Researcher: The target is a copper-binding protein from Pseudomonas aeruginosa.

Target sequence: MKTRYLYATLLLALTFGAQAETMPGMAMEDMQTQQAAATATAEGTVKAIAPDRASITVAHGAVPTLRWPPMTMRFKITPEQSHGLTVGDRVTFDFRVDAGAASIVAIRRQ

Starting minibinder: PPNFNFSFESDDADELAIKILEVVRDNPGELSKDDIEYLKKRLREHIKKYGDEEDFKDLFAYLDSLQQ

In silico complex, binder last:
Amino acid sequence: MKTRYLYATLLLALTFGAQAETMPGMAMEDMQTQQAAATATAEGTVKAIAPDRASITVAHGAVPTLRWPPMTMRFKITPEQSHGLTVGDRVTFDFRVDAGAASIVAIRRQ
Amino acid sequence: PPNFNFSFESDDADELAIKILEVVRDNPGELSKDDIEYLKKRLREHIKKYGDEEDFKDLFAYLDSLQQ
């Protein structure tokens, strides 16, 4: 099935290719201010970790800044970020939503 | 017909959920009961095609709460 390769392709596209042009009239050295504006924070319980550790499933509480209710959702993560996490862990995490995908920016066990 | 253009398609339940949440976030207090029913219809169509009802239980509850 091509689904896993599609996720890898989406990951490359999420590295700010054409989608990062939200700053056409600004100096590129100030890029960090634009990317940080999309970051949100949530708390929840890890329900699953993908075998390749490139995604995790979290039952998270409300995310008021995005008007999200409590939900169970999959978040893209790197194996490095997921190091030491296990199913059942309570976590606090920062994430970014880009092009319909949610990616972990930082994650920590409570 | 809904008050918004929603043509997003994906076999990924989380991508669909995020896009629907964006419609709700971007239209605060502006979605009619018909608009909410349209979003729920899109979820039901996805479930019929992919069998992923469990992935949308919380989103359905949220959309239901918006129709009060």

The structures are computed, and every statement about binding is inferred from them rather than measured.

What does Asp11→His/Arg25→Met do to the binder?

Modeller: It ranks far lower than the start, our baseline. Binder Arg25, in helix 1, rests against target Leu66, while loop residue Asp11 has no steady partner. The candidate cannot be placed reliably, so its new contacts are unknown.

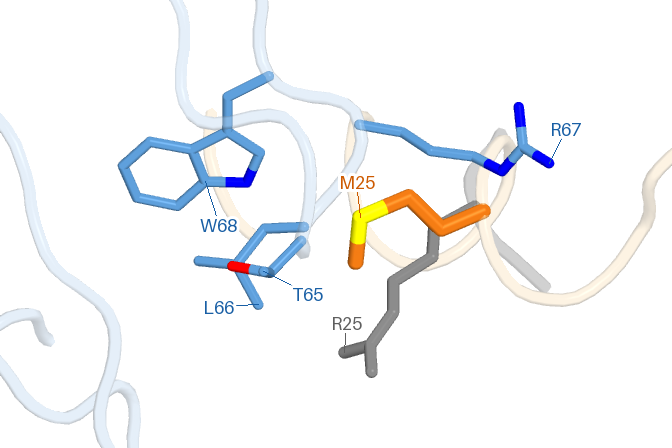
Arg25→Met overlaid on the baseline pose near target Leu66 and Arg67, with the old side chain gray, the new one orange and target residues blue. Each close-up shows one of several predicted models, with close polar atoms joined by dashes; the text counts only contacts that most of the models share.

Researcher: And Lys19→Gln/Leu21→Trp?

Modeller: Predicted affinity is far lower. In the baseline, Leu21 sits against target Trp68 and Met71, and Lys19 grazes target Ala99 and Gly100. Tryptophan may be too bulky here, but no dependable pose emerges to show it.

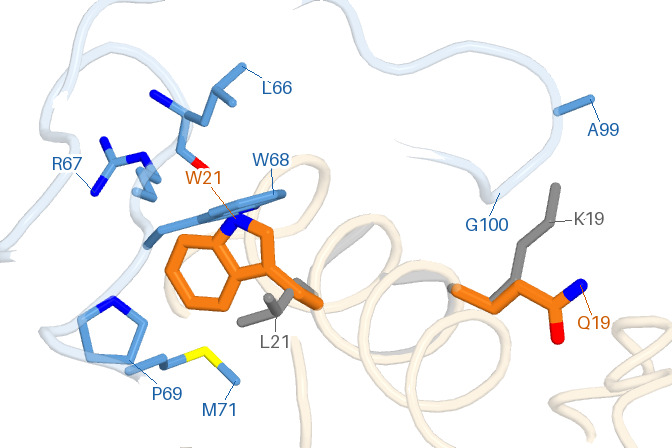
Leu21→Trp/Lys19→Gln on the baseline pose, with target Trp68, Met71, Ala99 and Gly100.

Researcher: How about Asp12→Tyr/Arg25→Phe/Leu59→Val?

Modeller: It ranks far lower, with no trustworthy placement. Besides replacing Arg25, it alters two light contacts: loop residue Asp12 with target Arg74, and helix 3's Leu59 with target Met71. No single mutation can be blamed.

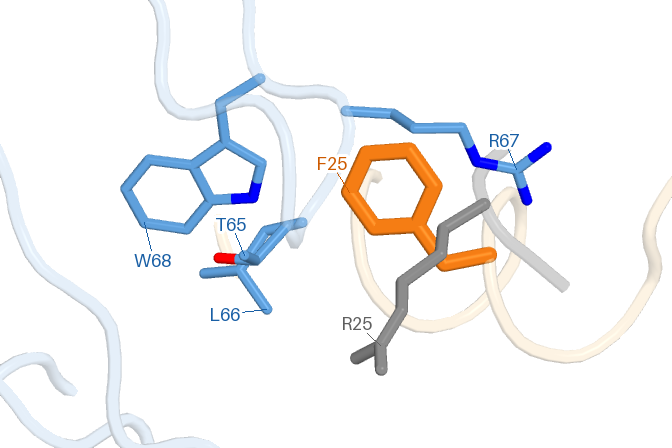
Arg25→Phe beside target Leu66 and Arg67.

Researcher: What happens with Ile18→Thr/Leu21→Tyr?

Modeller: The pair is predicted to destabilize the complex greatly. Binder Ile18, in helix 1, nestles among target Trp68, Met73, Gly100 and Ala101. The new pose is uncertain, but both mutations bring hydroxyls to a largely nonpolar patch, where burying them is probably costly.

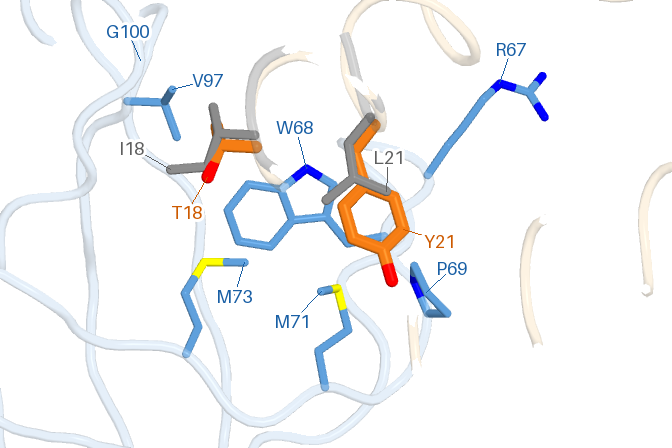
Ile18→Thr/Leu21→Tyr on the baseline pose, with target Trp68, Met71 and Met73.

Researcher: And Asp14→Asn/Lys19→Arg?

Modeller: This ranks higher and becomes the baseline. In a shifted pose, position 14 of helix 1 stays against target Arg74 but trades its salt bridge for a hydrogen bond to that residue's backbone. Position 19 loses its faint contacts. The new bond may help, though neither mutation is tested alone.

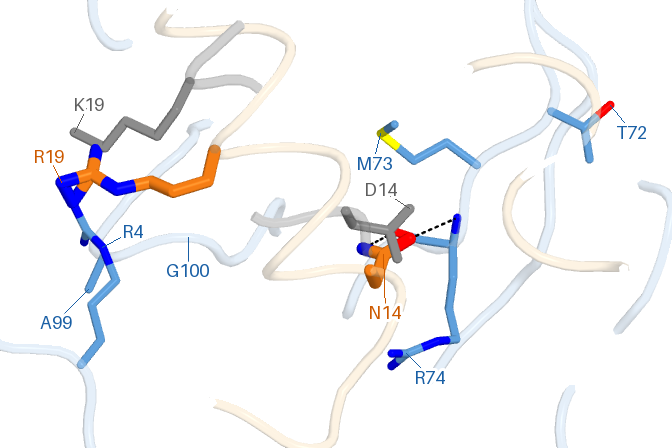
Asp14→Asn/Lys19→Arg with target Arg74, Ala99 and Gly100.

Researcher: What about Leu21→Phe/Arg25→Phe/Lys49→Asp?

Modeller: Predicted affinity is much lower, and the pose is unresolved. Beforehand, Leu21 meets target Trp68 and Met71, Arg25 reaches target Leu66 and Arg67, and helix 2's Lys49 has no steady contact. A ring at 21 may fit poorly.

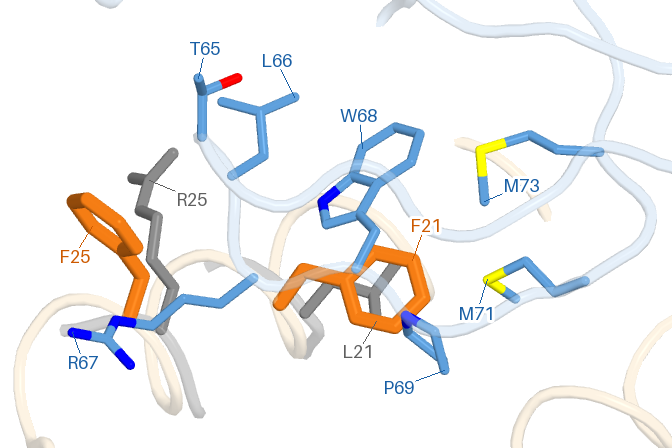
Leu21→Phe/Arg25→Phe on the baseline pose, with target Leu66, Trp68 and Met71.

Researcher: How does Asp26→Glu/Asp55→Glu fare?

Modeller: It is predicted to stabilize the complex, and both mutations are kept. These positions, in helices 1 and 3, have no steady target contact before or after. The pose shifts and binder Arg25 loses target Arg67, so the contacts don't explain the gain.

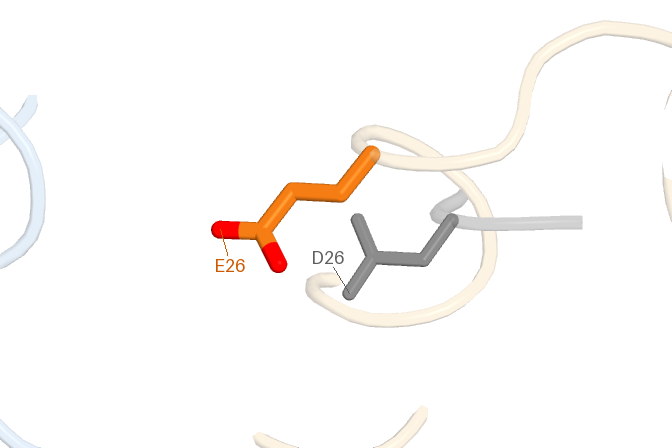
Asp26→Glu, with no target residue near enough to draw.

Researcher: And Asp12→Pro/Asn14→Gln/Ile18→Leu?

Modeller: It ranks lower. Proline removes a salt bridge that Asp12 now makes with target Arg74. Gln14 keeps the backbone bond but loses target Met73. As the pose moves, Leu18 adds target Val97 and binder Tyr38 meets target Leu11, apparently without making up for those losses.

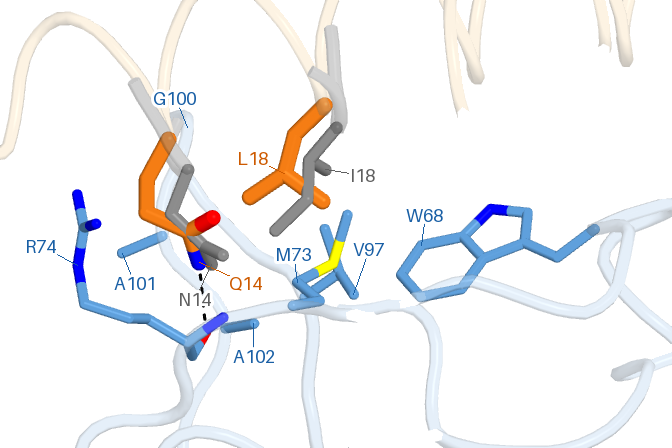
Ile18→Leu/Asn14→Gln near target Met73, Arg74 and Val97, with the old binder overlaid on the new pose.

Researcher: What does Leu21→Met/Arg25→Phe give?

Modeller: Lower predicted affinity. In a shifted pose, Met21 adds target Met73, while Phe25 keeps target Leu66 and adds Arg67. Binder Phe25 and Val24 both gain backbone hydrogen bonds to that arginine. These additions don't explain the drop; methionine's flexibility might be a cost.

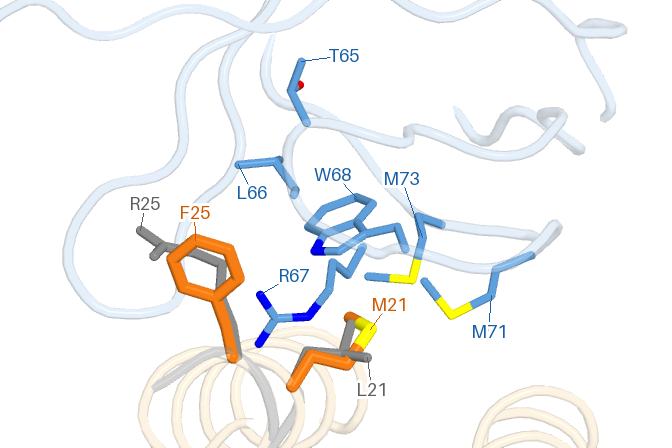
Leu21→Met/Arg25→Phe near target Leu66, Arg67 and Met73, with the old binder overlaid on the new pose.

Researcher: How about Asn14→Asp/Arg19→Gln?

Modeller: That is predicted to destabilize the complex. Asp14 retains asparagine's contacts and adds a salt bridge to target Arg74, while Gln19 loses the contact Arg19 now has with target Gly100. That loss may matter, but these two positions again change together, so the cause is unclear.

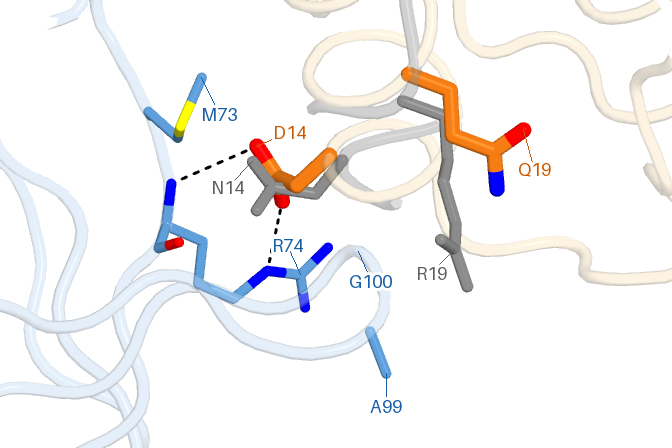
Asn14→Asp/Arg19→Gln with target Arg74 and Gly100.

Researcher: And Leu21→Met/Pro28→Gln/Asp58→Met?

Modeller: The candidate ranks far lower. Met21 keeps target Trp68 but exchanges Met71 for Pro69. In helix 3, Met58 lies against target Pro70 and Met71 but lacks aspartate's hydrogen bond to the backbone of target Thr72. Either change could hurt. Loop position 28 only brushes target Arg67 in both designs.

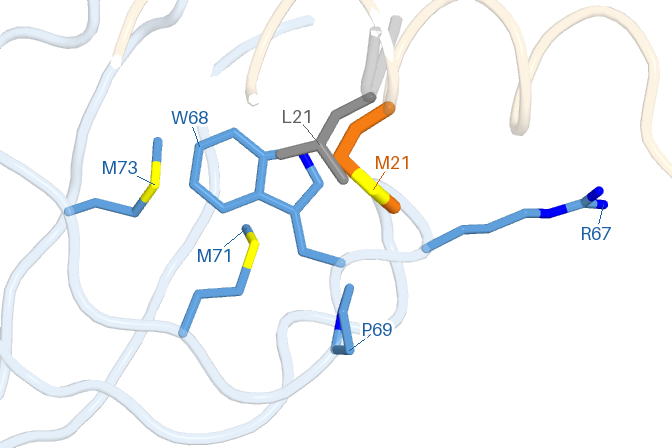
Leu21→Met with target Trp68, Pro69 and Met71.

Researcher: What about Arg25→Glu/Arg42→Val?

Modeller: Predicted affinity is lower. Glu25 still meets target Leu66, and position 42, in helix 2, has no steady contact either way. The contacts leave this unexplained, though charge reversal or valine's weak helix preference could contribute.

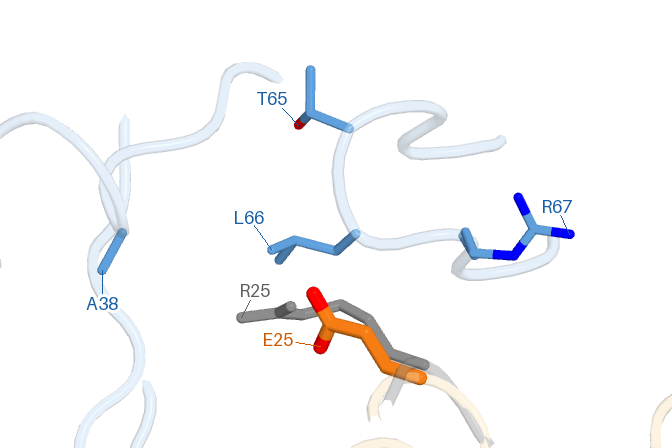
Arg25→Glu beside target Leu66 and Arg67.

Researcher: And Ile18→Ala/Leu21→Met/Leu59→Phe?

Modeller: It ranks much lower, without a credible pose. Alanine removes most of the side chain spanning target Trp68, Met73 and Gly100 through Ala102, plausibly leaving a gap. The other mutations both alter neighbours of target Met71, so blame may be shared.

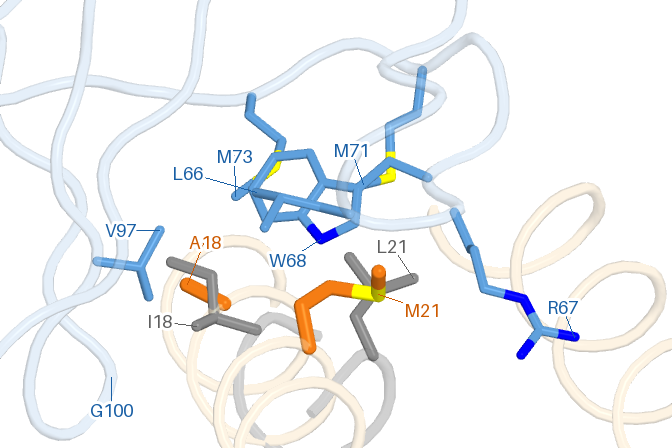
Ile18→Ala/Leu21→Met with target Trp68, Met71 and Met73.

Researcher: How does Asp12→Leu/Glu15→Asp/Ile18→His do?

Modeller: It is predicted to destabilize the complex severely, leaving the binder's placement uncertain. Leucine cannot form Asp12's salt bridge to target Arg74, and polar histidine probably suits Ile18's hydrophobic surroundings poorly. Glu15 only skims target Gly100 beforehand.

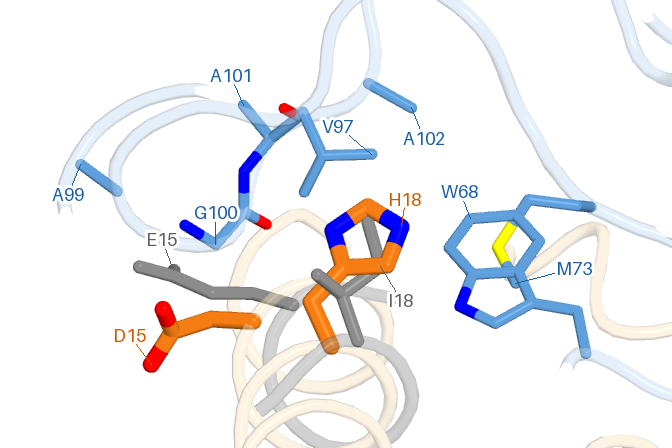
Ile18→His/Glu15→Asp on the baseline pose, with target Trp68, Met73 and Gly100.

Researcher: And Glu22→Gln/Arg25→Tyr/Phe60→Leu?

Modeller: Predicted affinity is higher, making this the baseline. The pose shifts, and Tyr25 lies against target Leu66 and Arg67, with a backbone hydrogen bond to the latter. Position 22 swaps a glancing contact with target Gln35 for one with Val97; position 60, in helix 3, still has no steady partner. Tyrosine may help, but phenylalanine makes the same contacts in a lower-ranked candidate, so the accompanying mutations could be decisive.

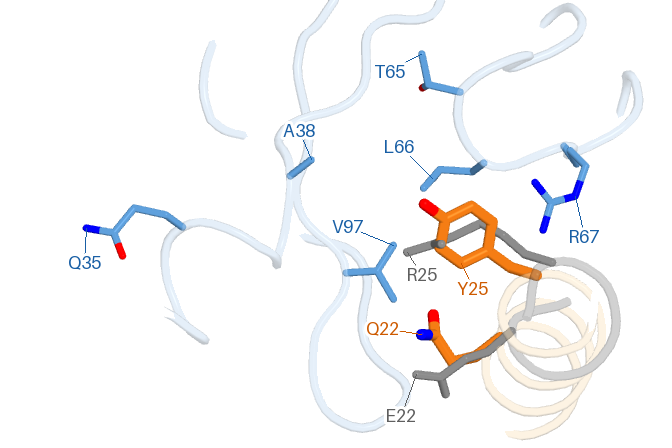
Arg25→Tyr/Glu22→Gln with target Gln35, Leu66, Arg67 and Val97.

Researcher: What happens with Glu15→Ile/Leu21→Ala?

Modeller: It ranks far lower, and no reliable complex emerges. In the baseline, Glu15 rests on target Gly100. Alanine is probably too short to reach target Trp68 and Met71 as Leu21 does, though its effect isn't isolated.

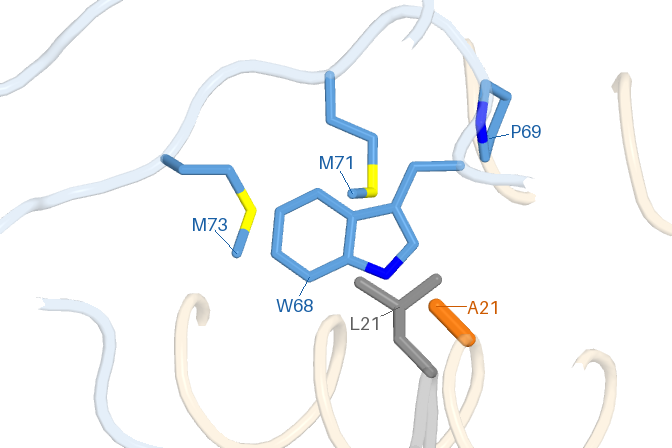
Leu21→Ala with target Trp68 and Met71.

Researcher: And Leu21→Phe/Glu26→Arg?

Modeller: Predicted affinity is far lower. The pose shifts, and Phe21 keeps target Met71 but trades Trp68 for Pro69. Position 26 still has no steady partner. Losing the tryptophan contact is a plausible cause, although the charge reversal may also count.

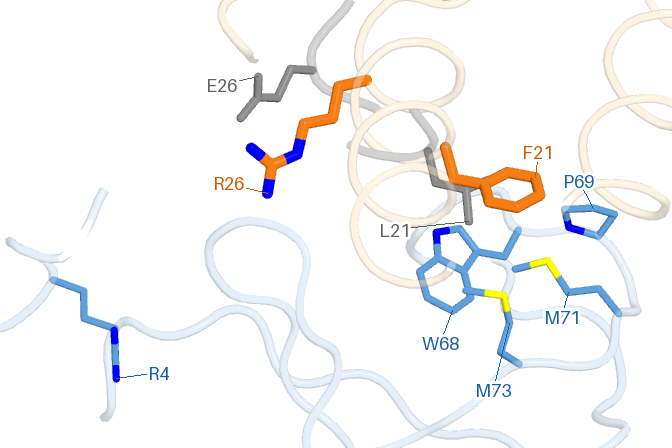
Leu21→Phe/Glu26→Arg with target Trp68, Pro69 and Met71.

Researcher: What about Arg19→Leu/Tyr62→Phe?

Modeller: That ranks lower. Arg19 now touches target Ala99 and Gly100, hydrogen bonding to Ala99's backbone; leucine instead touches target Leu6 and Gly100. In helix 3, Phe62 keeps target Pro69 but lacks the hydroxyl for bonding to target Arg67's backbone. As the pose moves, binder Tyr25 stops leaning on that arginine, and binder Phe4 meets target Tyr7. The lost hydrogen bonds may explain the decline.

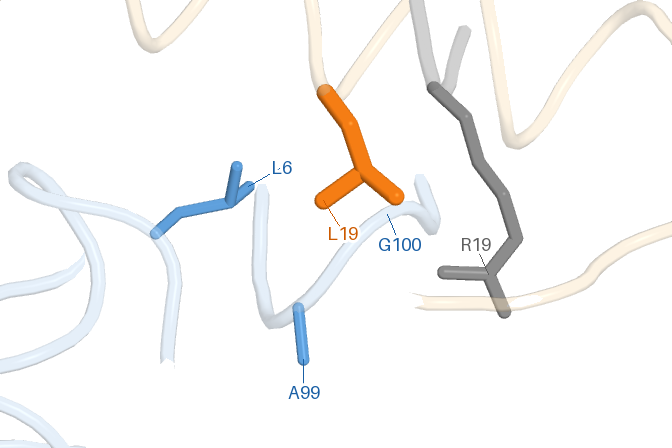
Arg19→Leu with target Leu6, Ala99 and Gly100.

Researcher: Which design ranks highest overall?

Modeller: The one carrying Asp14→Asn/Lys19→Arg/Glu22→Gln/Arg25→Tyr/Asp26→Glu/Asp55→Glu/Phe60→Leu. It ranks far higher than the start, with a confidently predicted interface.

Its sequence: PPNFNFSFESDDANELAIRILQVVYENPGELSKDDIEYLKKRLREHIKKYGDEEEFKDLLAYLDSLQQ

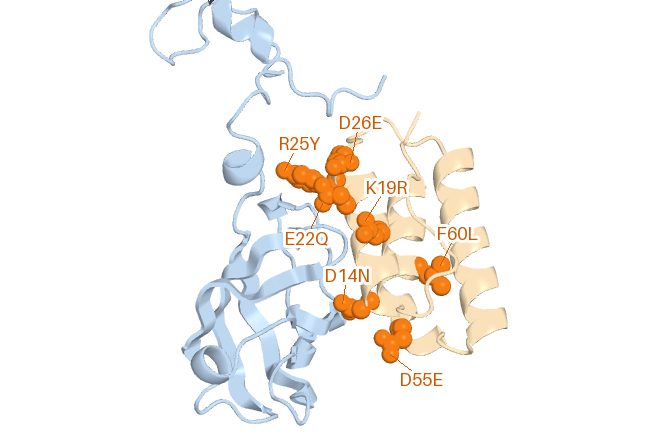
The final complex, with the target pale blue, the binder pale orange and side chains that differ from the start as orange spheres.

Researcher: What does this target want from a binder?

Modeller: The predictions favor an aliphatic centre on helix 1: Ile18 against target Met73 and Gly100 through Ala102, and Leu21 against target Trp68 and Met71. Every candidate altering either ranks lower, though always with other mutations present.

Around that centre, they favor side chains that hydrogen bond to the target's backbone: binder Asn14 to target Arg74, Arg19 to target Ala99, and Tyr62 to target Arg67. Binder Asp12 supplies an acid for target Arg74, Tyr25 an aromatic ring beside target Leu66 and Arg67, and Asp58 a contact with target Met71. Their individual contributions remain inferences.

The predictions argue against smaller, polar or aromatic replacements at 18 and 21, even the conservative swaps tried there, and against stripping away the surrounding hydrogen bonds. Extra contacts or an added salt bridge do not by themselves ensure higher predicted affinity.